# A minibinder against a Steinernema ferroxidase

A tryptophan on a β-strand is the landmark of this site on a Steinernema ferroxidase, with valines, a proline, an arginine and several polar side chains around it. The starting binder is a helical protein of 68 residues. All structures here are models, and the effects on binding are computed estimates that no experiment has tested.

Target sequence: MLAATSRLVLRAVQPTLLRSSASAGPSRAYSIATSTDKPTVIQFEKQCEDSLHRITDYLDTFPEWLDCHTEFDINFAMGVITAKISPEVGTYVINKQSPNLQIWLSSPKSGPKRYDLVGNKWVYSHDNVSLDELLTKELRSIYKTDKIDFTEHI

Starting binder: DEKEEFKRIVEYLFSIVDKYPDNFSPETAEDLYEMLRSLREEVDHSDNYTQPFIELNFIRSYLKEVIQ

A model of the two together, with the target as the first chain:
Amino acid sequence: MLAATSRLVLRAVQPTLLRSSASAGPSRAYSIATSTDKPTVIQFEKQCEDSLHRITDYLDTFPEWLDCHTEFDINFAMGVITAKISPEVGTYVINKQSPNLQIWLSSPKSGPKRYDLVGNKWVYSHDNVSLDELLTKELRSIYKTDKIDFTEHI
Amino acid sequence: DEKEEFKRIVEYLFSIVDKYPDNFSPETAEDLYEMLRSLREEVDHSDNYTQPFIELNFIRSYLKEVIQ
Repeated sequence: MLAATSRLVLRAVQPTLLRSSASAGPSRAYSIATSTDKPTVIQFEKQCEDSLHRITDYLDTFPEWLDCHTEFDINFAMGVITAKISPEVGTYVINKQSPNLQIWLSSPKSGPKRYDLVGNKWVYSHDNVSLDELLTKELRSIYKTDKIDFTEHI
Repeated sequence: DEKEEFKRIVEYLFSIVDKYPDNFSPETAEDLYEMLRSLREEVDHSDNYTQPFIELNFIRSYLKEVIQ
């Protein structure tokens, strides 16, 4: 029912017009590097790789101190983290999206989100919640603990 | 041939998002549209489809779960 009440919004957001104006992105309409927090490609690549490695490393520790499912498995390859939590919870996918200078998340709890690099944080523009905050909240809920904290692992 | 398969899947997934508007919040729908639009644009400028197919397949799996 939630999506039904936003039917008009979906028509207004339906990207037929946005897709016709989508040339702004690929055409480098916003290629101007200013003090407004747009990263360069080099800054993005470095920060994204560092973040994905830190996330992977932290998740890899979870079996040592949390009650992880026997199928818990973390894989990081080609800019993609695949974090299988359990058959019941599902799999987080966190991947580098270099053309957009973004990290993309597919969360089994909250669905897809696109994160922009703002300063030293990965931020979701719709609610300004950072990737580390979202992962912290969701994984704390999954493992029923307050000991998980991605703040220093992002 | 990989390019044409990729393009076919992208357009199919767009159609799924359009067909089932009640299954997504407006924010999720916007993210899906922008992800698919970006993937569509990327295929025209890429000779390697491995990473784009990984991303596309994750979106496809998500949509299958949401629309039953």

Binder helix 2 runs across the target's Trp104, Pro112 and Arg114, while helix 3 meets its Val80, Val93, Gly111 and Pro112. Each round mutates the current lead, initially the starting binder, and is compared with it.

## Helix 2 and its flanking contacts

Round 1 introduces A29I/E41Y at two helix 2 positions that have no steady contact with the target. The variant is a poorer predicted binder. Tyr41 rests against the target's Pro99, Ile29 finds no partner, and the binder adopts a different pose. The new ring contact may come at the expense of a better overall fit.

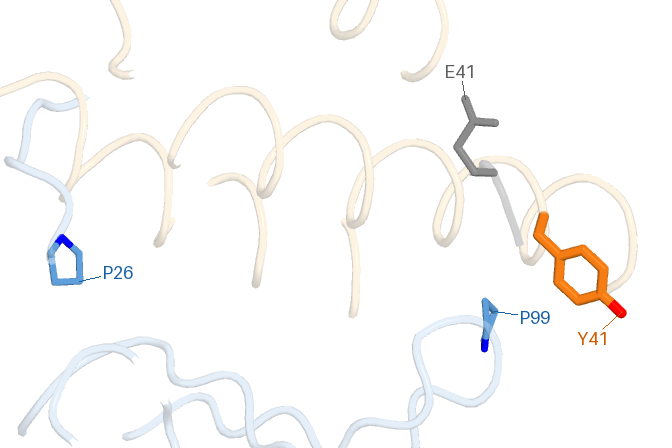
E41Y near target Pro26 and Pro99, with the old side chain in gray, the new one in orange and target residues in blue. Throughout, dashed lines are the polar contacts of just the one model drawn; a bond that most other predictions lack is treated as absent in the text.

Round 2 combines E30I/E55K. Binder Glu30 hydrogen-bonds to the target's His126, and Glu55, on helix 3, only grazes target Asn95, Lys96, Gln97 and Trp104. Computed binding goes down sharply. In a different pose, Lys55 hydrogen-bonds to Gln97 and lies against Trp104, but Ile30 loses touch with the target. The lost histidine bond and the charge reversal could both contribute.

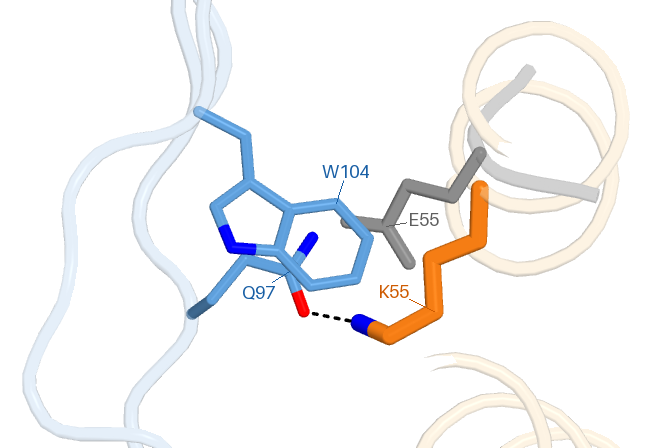
E55K with target Gln97 and Trp104, the old binder overlaid on the new pose.

In round 3 the mutations are D31A/Y62H. Binder Asp31 forms a salt bridge with target Arg114 and both hydrogen-bonds to and packs against target Tyr124; binder Tyr62 covers target Gly111 and Pro112. The pair is predicted to impair binding severely, and no reliable pose emerges. Alanine cannot replace the carboxylate's interactions and histidine offers a smaller, more polar ring, so either may be responsible.

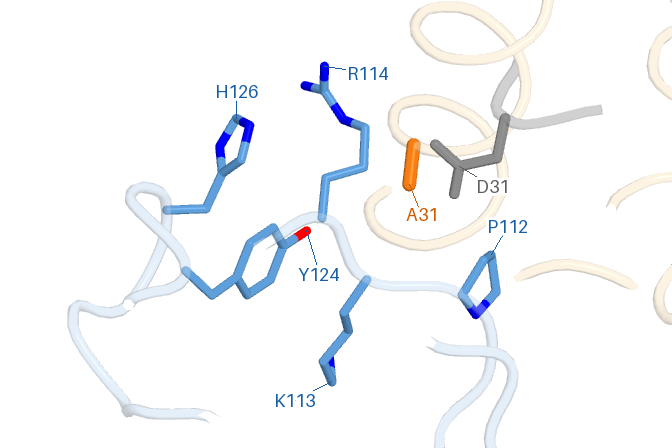
D31A beside target Pro112, Arg114, Tyr124 and His126.

Round 4, D22L/Y62D, changes a binder loop residue with no steady target contact, together with the tyrosine over target Gly111 and Pro112. Predicted affinity decreases. The pose shifts, and Asp62 hydrogen-bonds to target Ser106 while Leu22 stays unengaged. A small charged group is probably a poor substitute for a ring lying on glycine and proline.

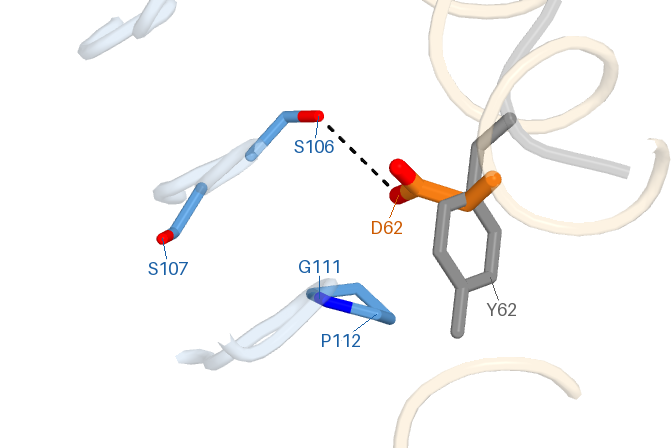
Y62D among target Ser106, Ser107, Gly111 and Pro112.

Round 5 applies E41F/E42N to helix 2, where Glu41 has no steady partner and Glu42 hydrogen-bonds to target Gln97 and leans on target Pro99. Computed binding goes down. The binder settles differently, with Phe41 just brushing Pro99 and Asn42 just brushing Gln97. Asparagine may be too short to maintain the hydrogen bond.

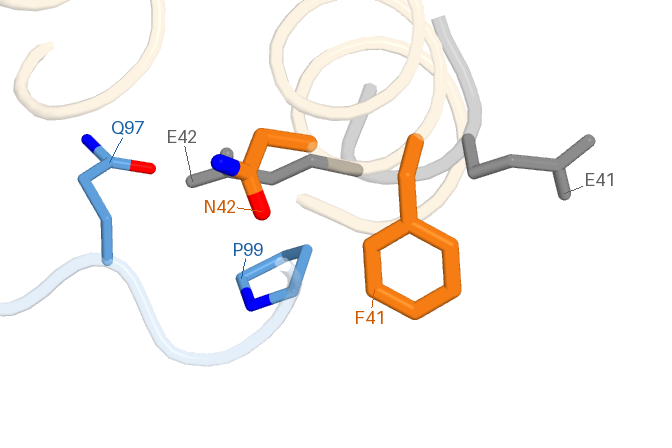
E41F/E42N with target Gln97 and Pro99, the old binder overlaid on the new pose.

Round 6 pairs D18E/E30L, altering a helix 1 residue without steady target contact and the glutamate bonded to target His126. The result is a poorer predicted binder. Glu18 gains no contact, and in a shifted pose Leu30 only skims target Arg114 and His126. As in round 2, a hydrocarbon side chain seems ill suited to these polar neighbors.

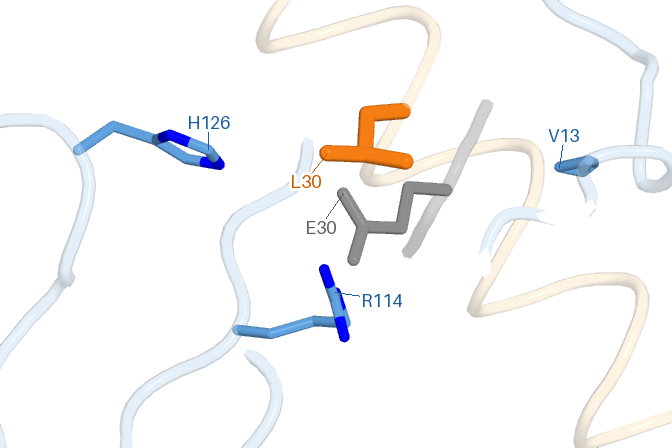
E30L near target Arg114 and His126.

Round 7 tests F24N/R37L, in a binder loop and helix 2 respectively, where neither original residue steadily touches the target. Predicted affinity is essentially unchanged, and the starting binder remains the current lead. Neither replacement engages the target. The pose shifts and binder Met35 loses contact with target Lys113, which suggests that this contact is dispensable.

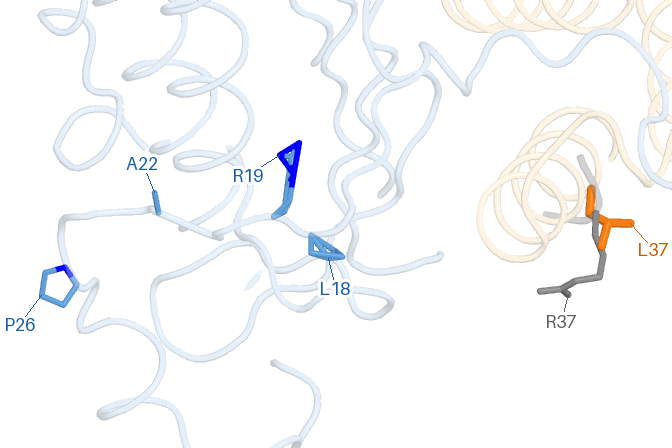
R37L with target Leu18, Arg19, Ala22 and Pro26.

## The central patch and helix 3

Round 8 makes D31E/M35F. Binder Asp31 engages target Arg114 and Tyr124, while Met35 nestles against target Trp104, Pro112, Lys113 and Arg114. Predicted affinity decreases steeply, and the model cannot place the binder with confidence. Both mutations preserve general chemistry, so shape is the likely problem: glutamate may overreach, or a rigid ring may not fit where flexible methionine does.

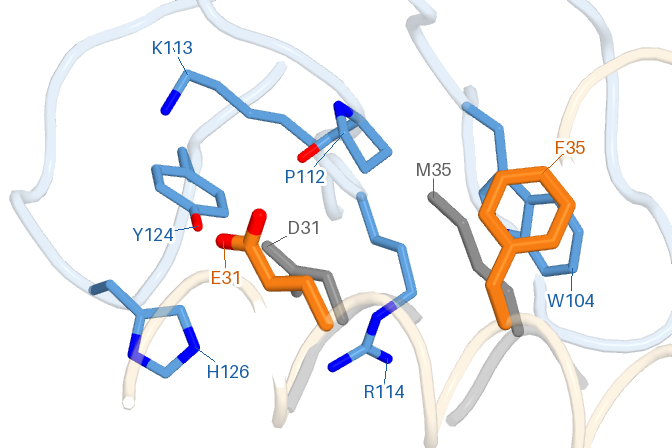
D31E/M35F overlaid on the earlier pose, with target Trp104, Pro112, Arg114 and Tyr124.

Round 9 brings E55V/F58A to helix 3. Glu55 lightly touches the target around Asn95 and Gln97, and Phe58 packs against target Val93. This is a much poorer predicted binder, with no dependable pose. Valine removes a polar group and is less favorable in helices, while alanine removes a large ring; this round alone cannot separate the effects.

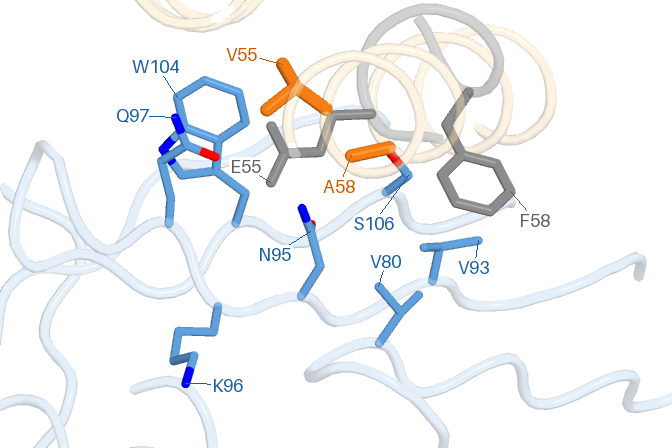
E55V/F58A overlaid on the earlier pose, with target Val93, Asn95, Gln97 and Trp104.

Round 10, R37T/F58A, again removes the ring from target Val93, this time alongside a binder arginine with no steady partner. Computed binding goes up, and the variant becomes the current lead. Ala58 still packs against Val93, Thr37 makes no steady contact, and binder Ser38 loses its hydrogen bond to target Asn100. The smaller residue may let helix 3 settle more favorably in the shifted pose, though R37T could contribute. Since alanine is tolerated here, E55V becomes the likelier culprit in round 9.

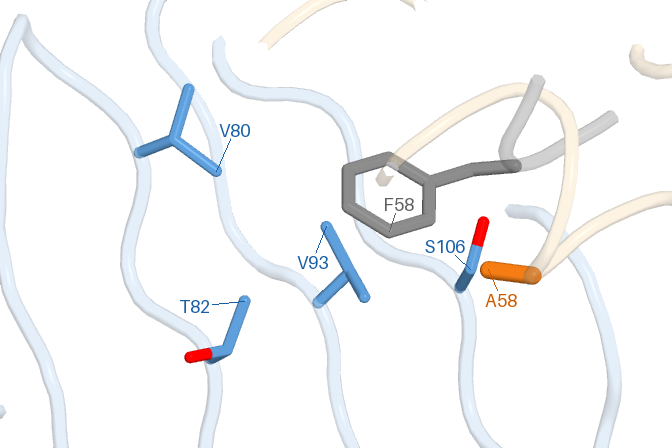
F58A among target Val80, Thr82, Val93 and Ser106.

## Polar contacts on either side of the tryptophan

Round 11 introduces E30L/E55K. In the current lead, Glu30 forms a salt bridge with target Arg114 as well as its bond to His126, and Glu55 hydrogen-bonds to target Asn95 and Gln97 and lies against Trp104. The mutations are predicted to impair binding greatly, leaving no credible pose. Removing acidic partners from both sides of the site plausibly explains this, echoing round 2.

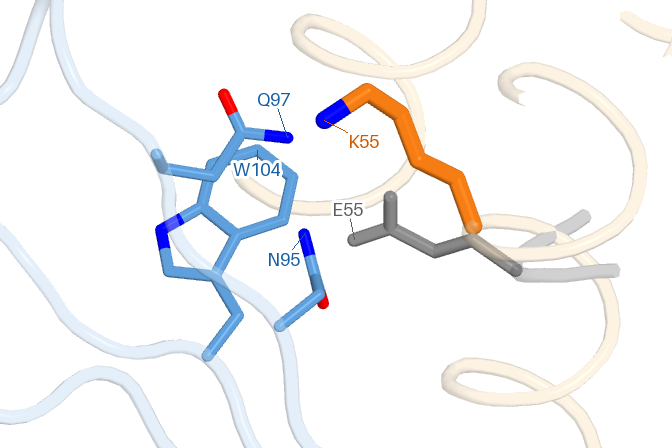
E55K overlaid on the earlier pose, with target Asn95, Gln97 and Trp104.

In round 12, E30L/M35I replaces the glutamate paired with target Arg114 and His126, and the methionine spanning target Trp104, Pro112, Lys113 and Arg114. Computed binding goes down a long way. Leu30 has no steady contact, and Ile35 keeps only Trp104 and Pro112, although binder Asp31 now also touches Pro112. The shorter, branched isoleucine apparently lacks methionine's reach, which may compound the loss of the carboxylate.

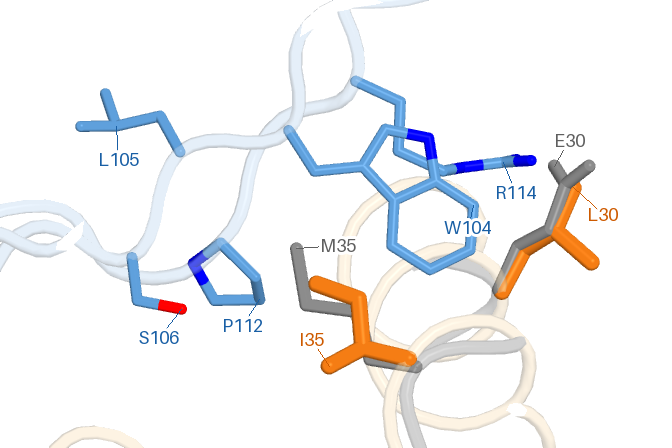
E30L/M35I with target Trp104, Pro112 and Arg114, the old binder overlaid on the new pose.

Round 13 carries D31R/E55Y, replacing the binder's partners for target Arg114 and Tyr124 on one side and for Asn95, Gln97 and Trp104 on the other. The variant is a far poorer predicted binder and has no well-defined pose. Arg31 would bring positive charge toward Arg114, and a bulky Tyr55 may crowd its neighbors.

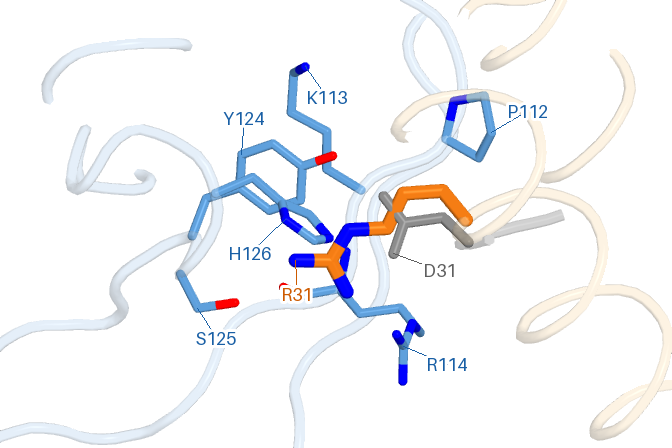
D31R overlaid on the earlier pose, with target Arg114, Tyr124 and His126.

Round 14 substitutes D31G/Y62M at the aspartate bridging to target Arg114 and the ring covering target Gly111 and Pro112. Predicted affinity decreases drastically, and the binder's placement is again uncertain. Glycine abolishes the salt bridge and may loosen helix 2, while methionine lacks tyrosine's flat face. Their separate costs are unknown.

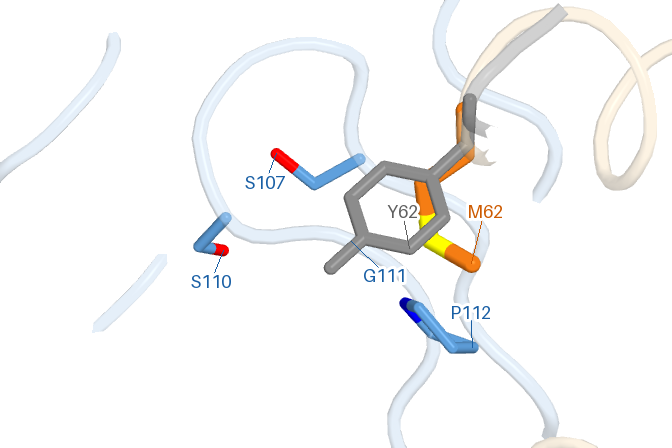
Y62M overlaid on the earlier pose, with target Ser107, Gly111 and Pro112.

## The proline patch and the periphery

Round 15 examines R40Y/I59L. Binder Arg40 has no steady target contact, and Ile59 scarcely reaches target Ser106. The pair is predicted to improve binding and joins the current lead. Leu59 packs against target Pro112, while Tyr40 remains unengaged. Binder Ser38 regains its bond to target Asn100, and Met35 releases target Lys113. Leucine's different branching may suit the proline surface, although the gain cannot be assigned to it alone.

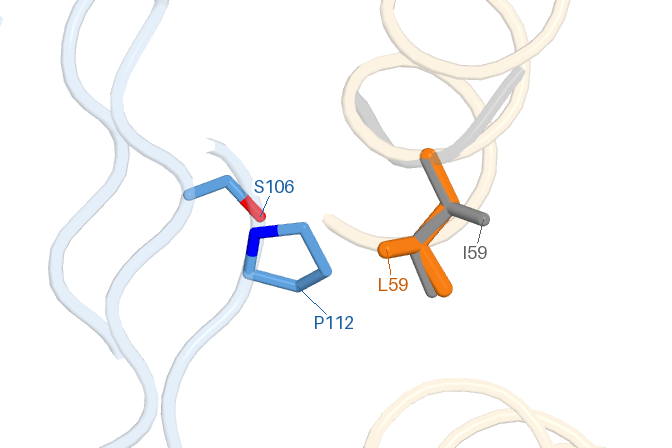
I59L with target Ser106 and Pro112, the old binder overlaid on the new pose.

Round 16 installs E11Y/E34W. Glu11, in binder helix 1, makes no steady contact, whereas Glu34 lies against target Arg114. Computed binding goes down markedly. Trp34 still packs against Arg114, Tyr11 finds no partner, and the pose shifts. The contacts do not explain so large a drop, though added bulk or lost negative charge near the arginine might.

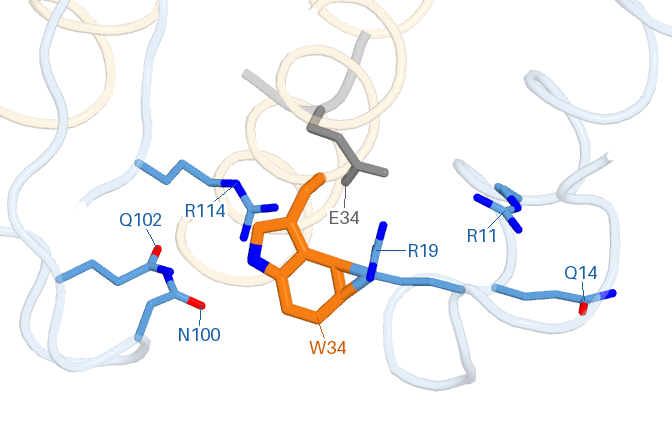
E34W near target Asn100, Gln102 and Arg114.

Round 17 consists of F14I/Q51P. Phe14, in helix 1, has no steady target contact, and binder loop residue Gln51 rests against target Val80. The variant is a better predicted binder and becomes the current lead. Neither new residue steadily touches the target. As the pose shifts, binder Glu55 packs against target Asn95 but loses its hydrogen bonds to Asn95 and Ser106 and its contact with Trp104. These changes do not account for the gain; proline may stiffen the loop before helix 3, or Ile14 may adjust the binder's internal packing.

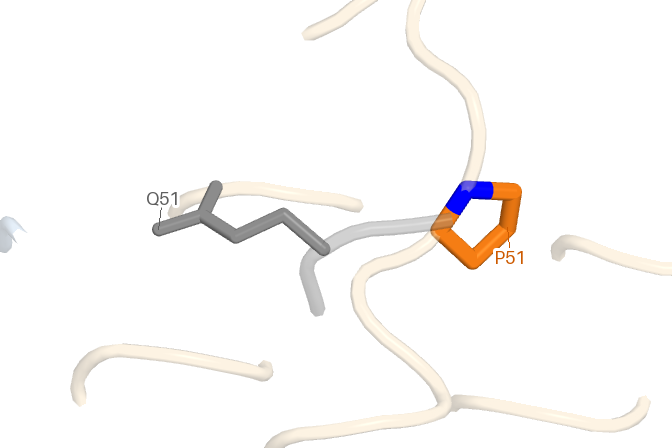
Q51P, the old binder overlaid on the new pose, with no target residue close enough to be drawn.

## What the site favors

The best design overall is the round 17 variant, carrying F14I/R37T/R40Y/Q51P/F58A/I59L. It is a far better predicted binder than the start, and its interface is modeled with confidence.

Final binder: DEKEEFKRIVEYLISIVDKYPDNFSPETAEDLYEMLTSLYEEVDHSDNYTPPFIELNALRSYLKEVIQ

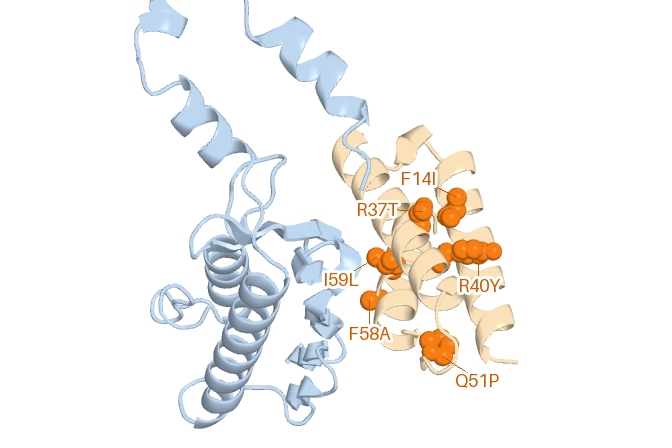
The final complex, with the target in pale blue, the binder in pale orange and side chains that differ from the start as orange spheres.

The predictions favor an acidic face on binder helix 2: Asp31 for target Arg114 and Tyr124, Glu30 for His126, and Glu34 alongside Arg114. Further along the helix, binder Ser38 and Glu42 supply hydrogen bonds to target Asn100 and Gln97. Between these polar groups, flexible Met35 spans target Trp104, Pro112 and Arg114, supported by binder Leu39 on the tryptophan and Thr28 and Leu32 on the proline.

On helix 3, the favored arrangement has binder Ile54 and a small Ala58 against target Val93, Leu59 against Pro112, and the Tyr62 ring over Gly111 and Pro112. Glutamate is preferred at binder position 55, beside target Asn95, even though its hydrogen bonds vary with the pose.

Because every mutation was tested in a pair, the individual preferences remain inferences. The predictions argue against replacing binder Asp31 or Tyr62, placing hydrophobic residues at 30, using branched or aromatic residues at 35, adding bulky rings at 34 or 41, or exchanging Glu55 for lysine, valine or tyrosine.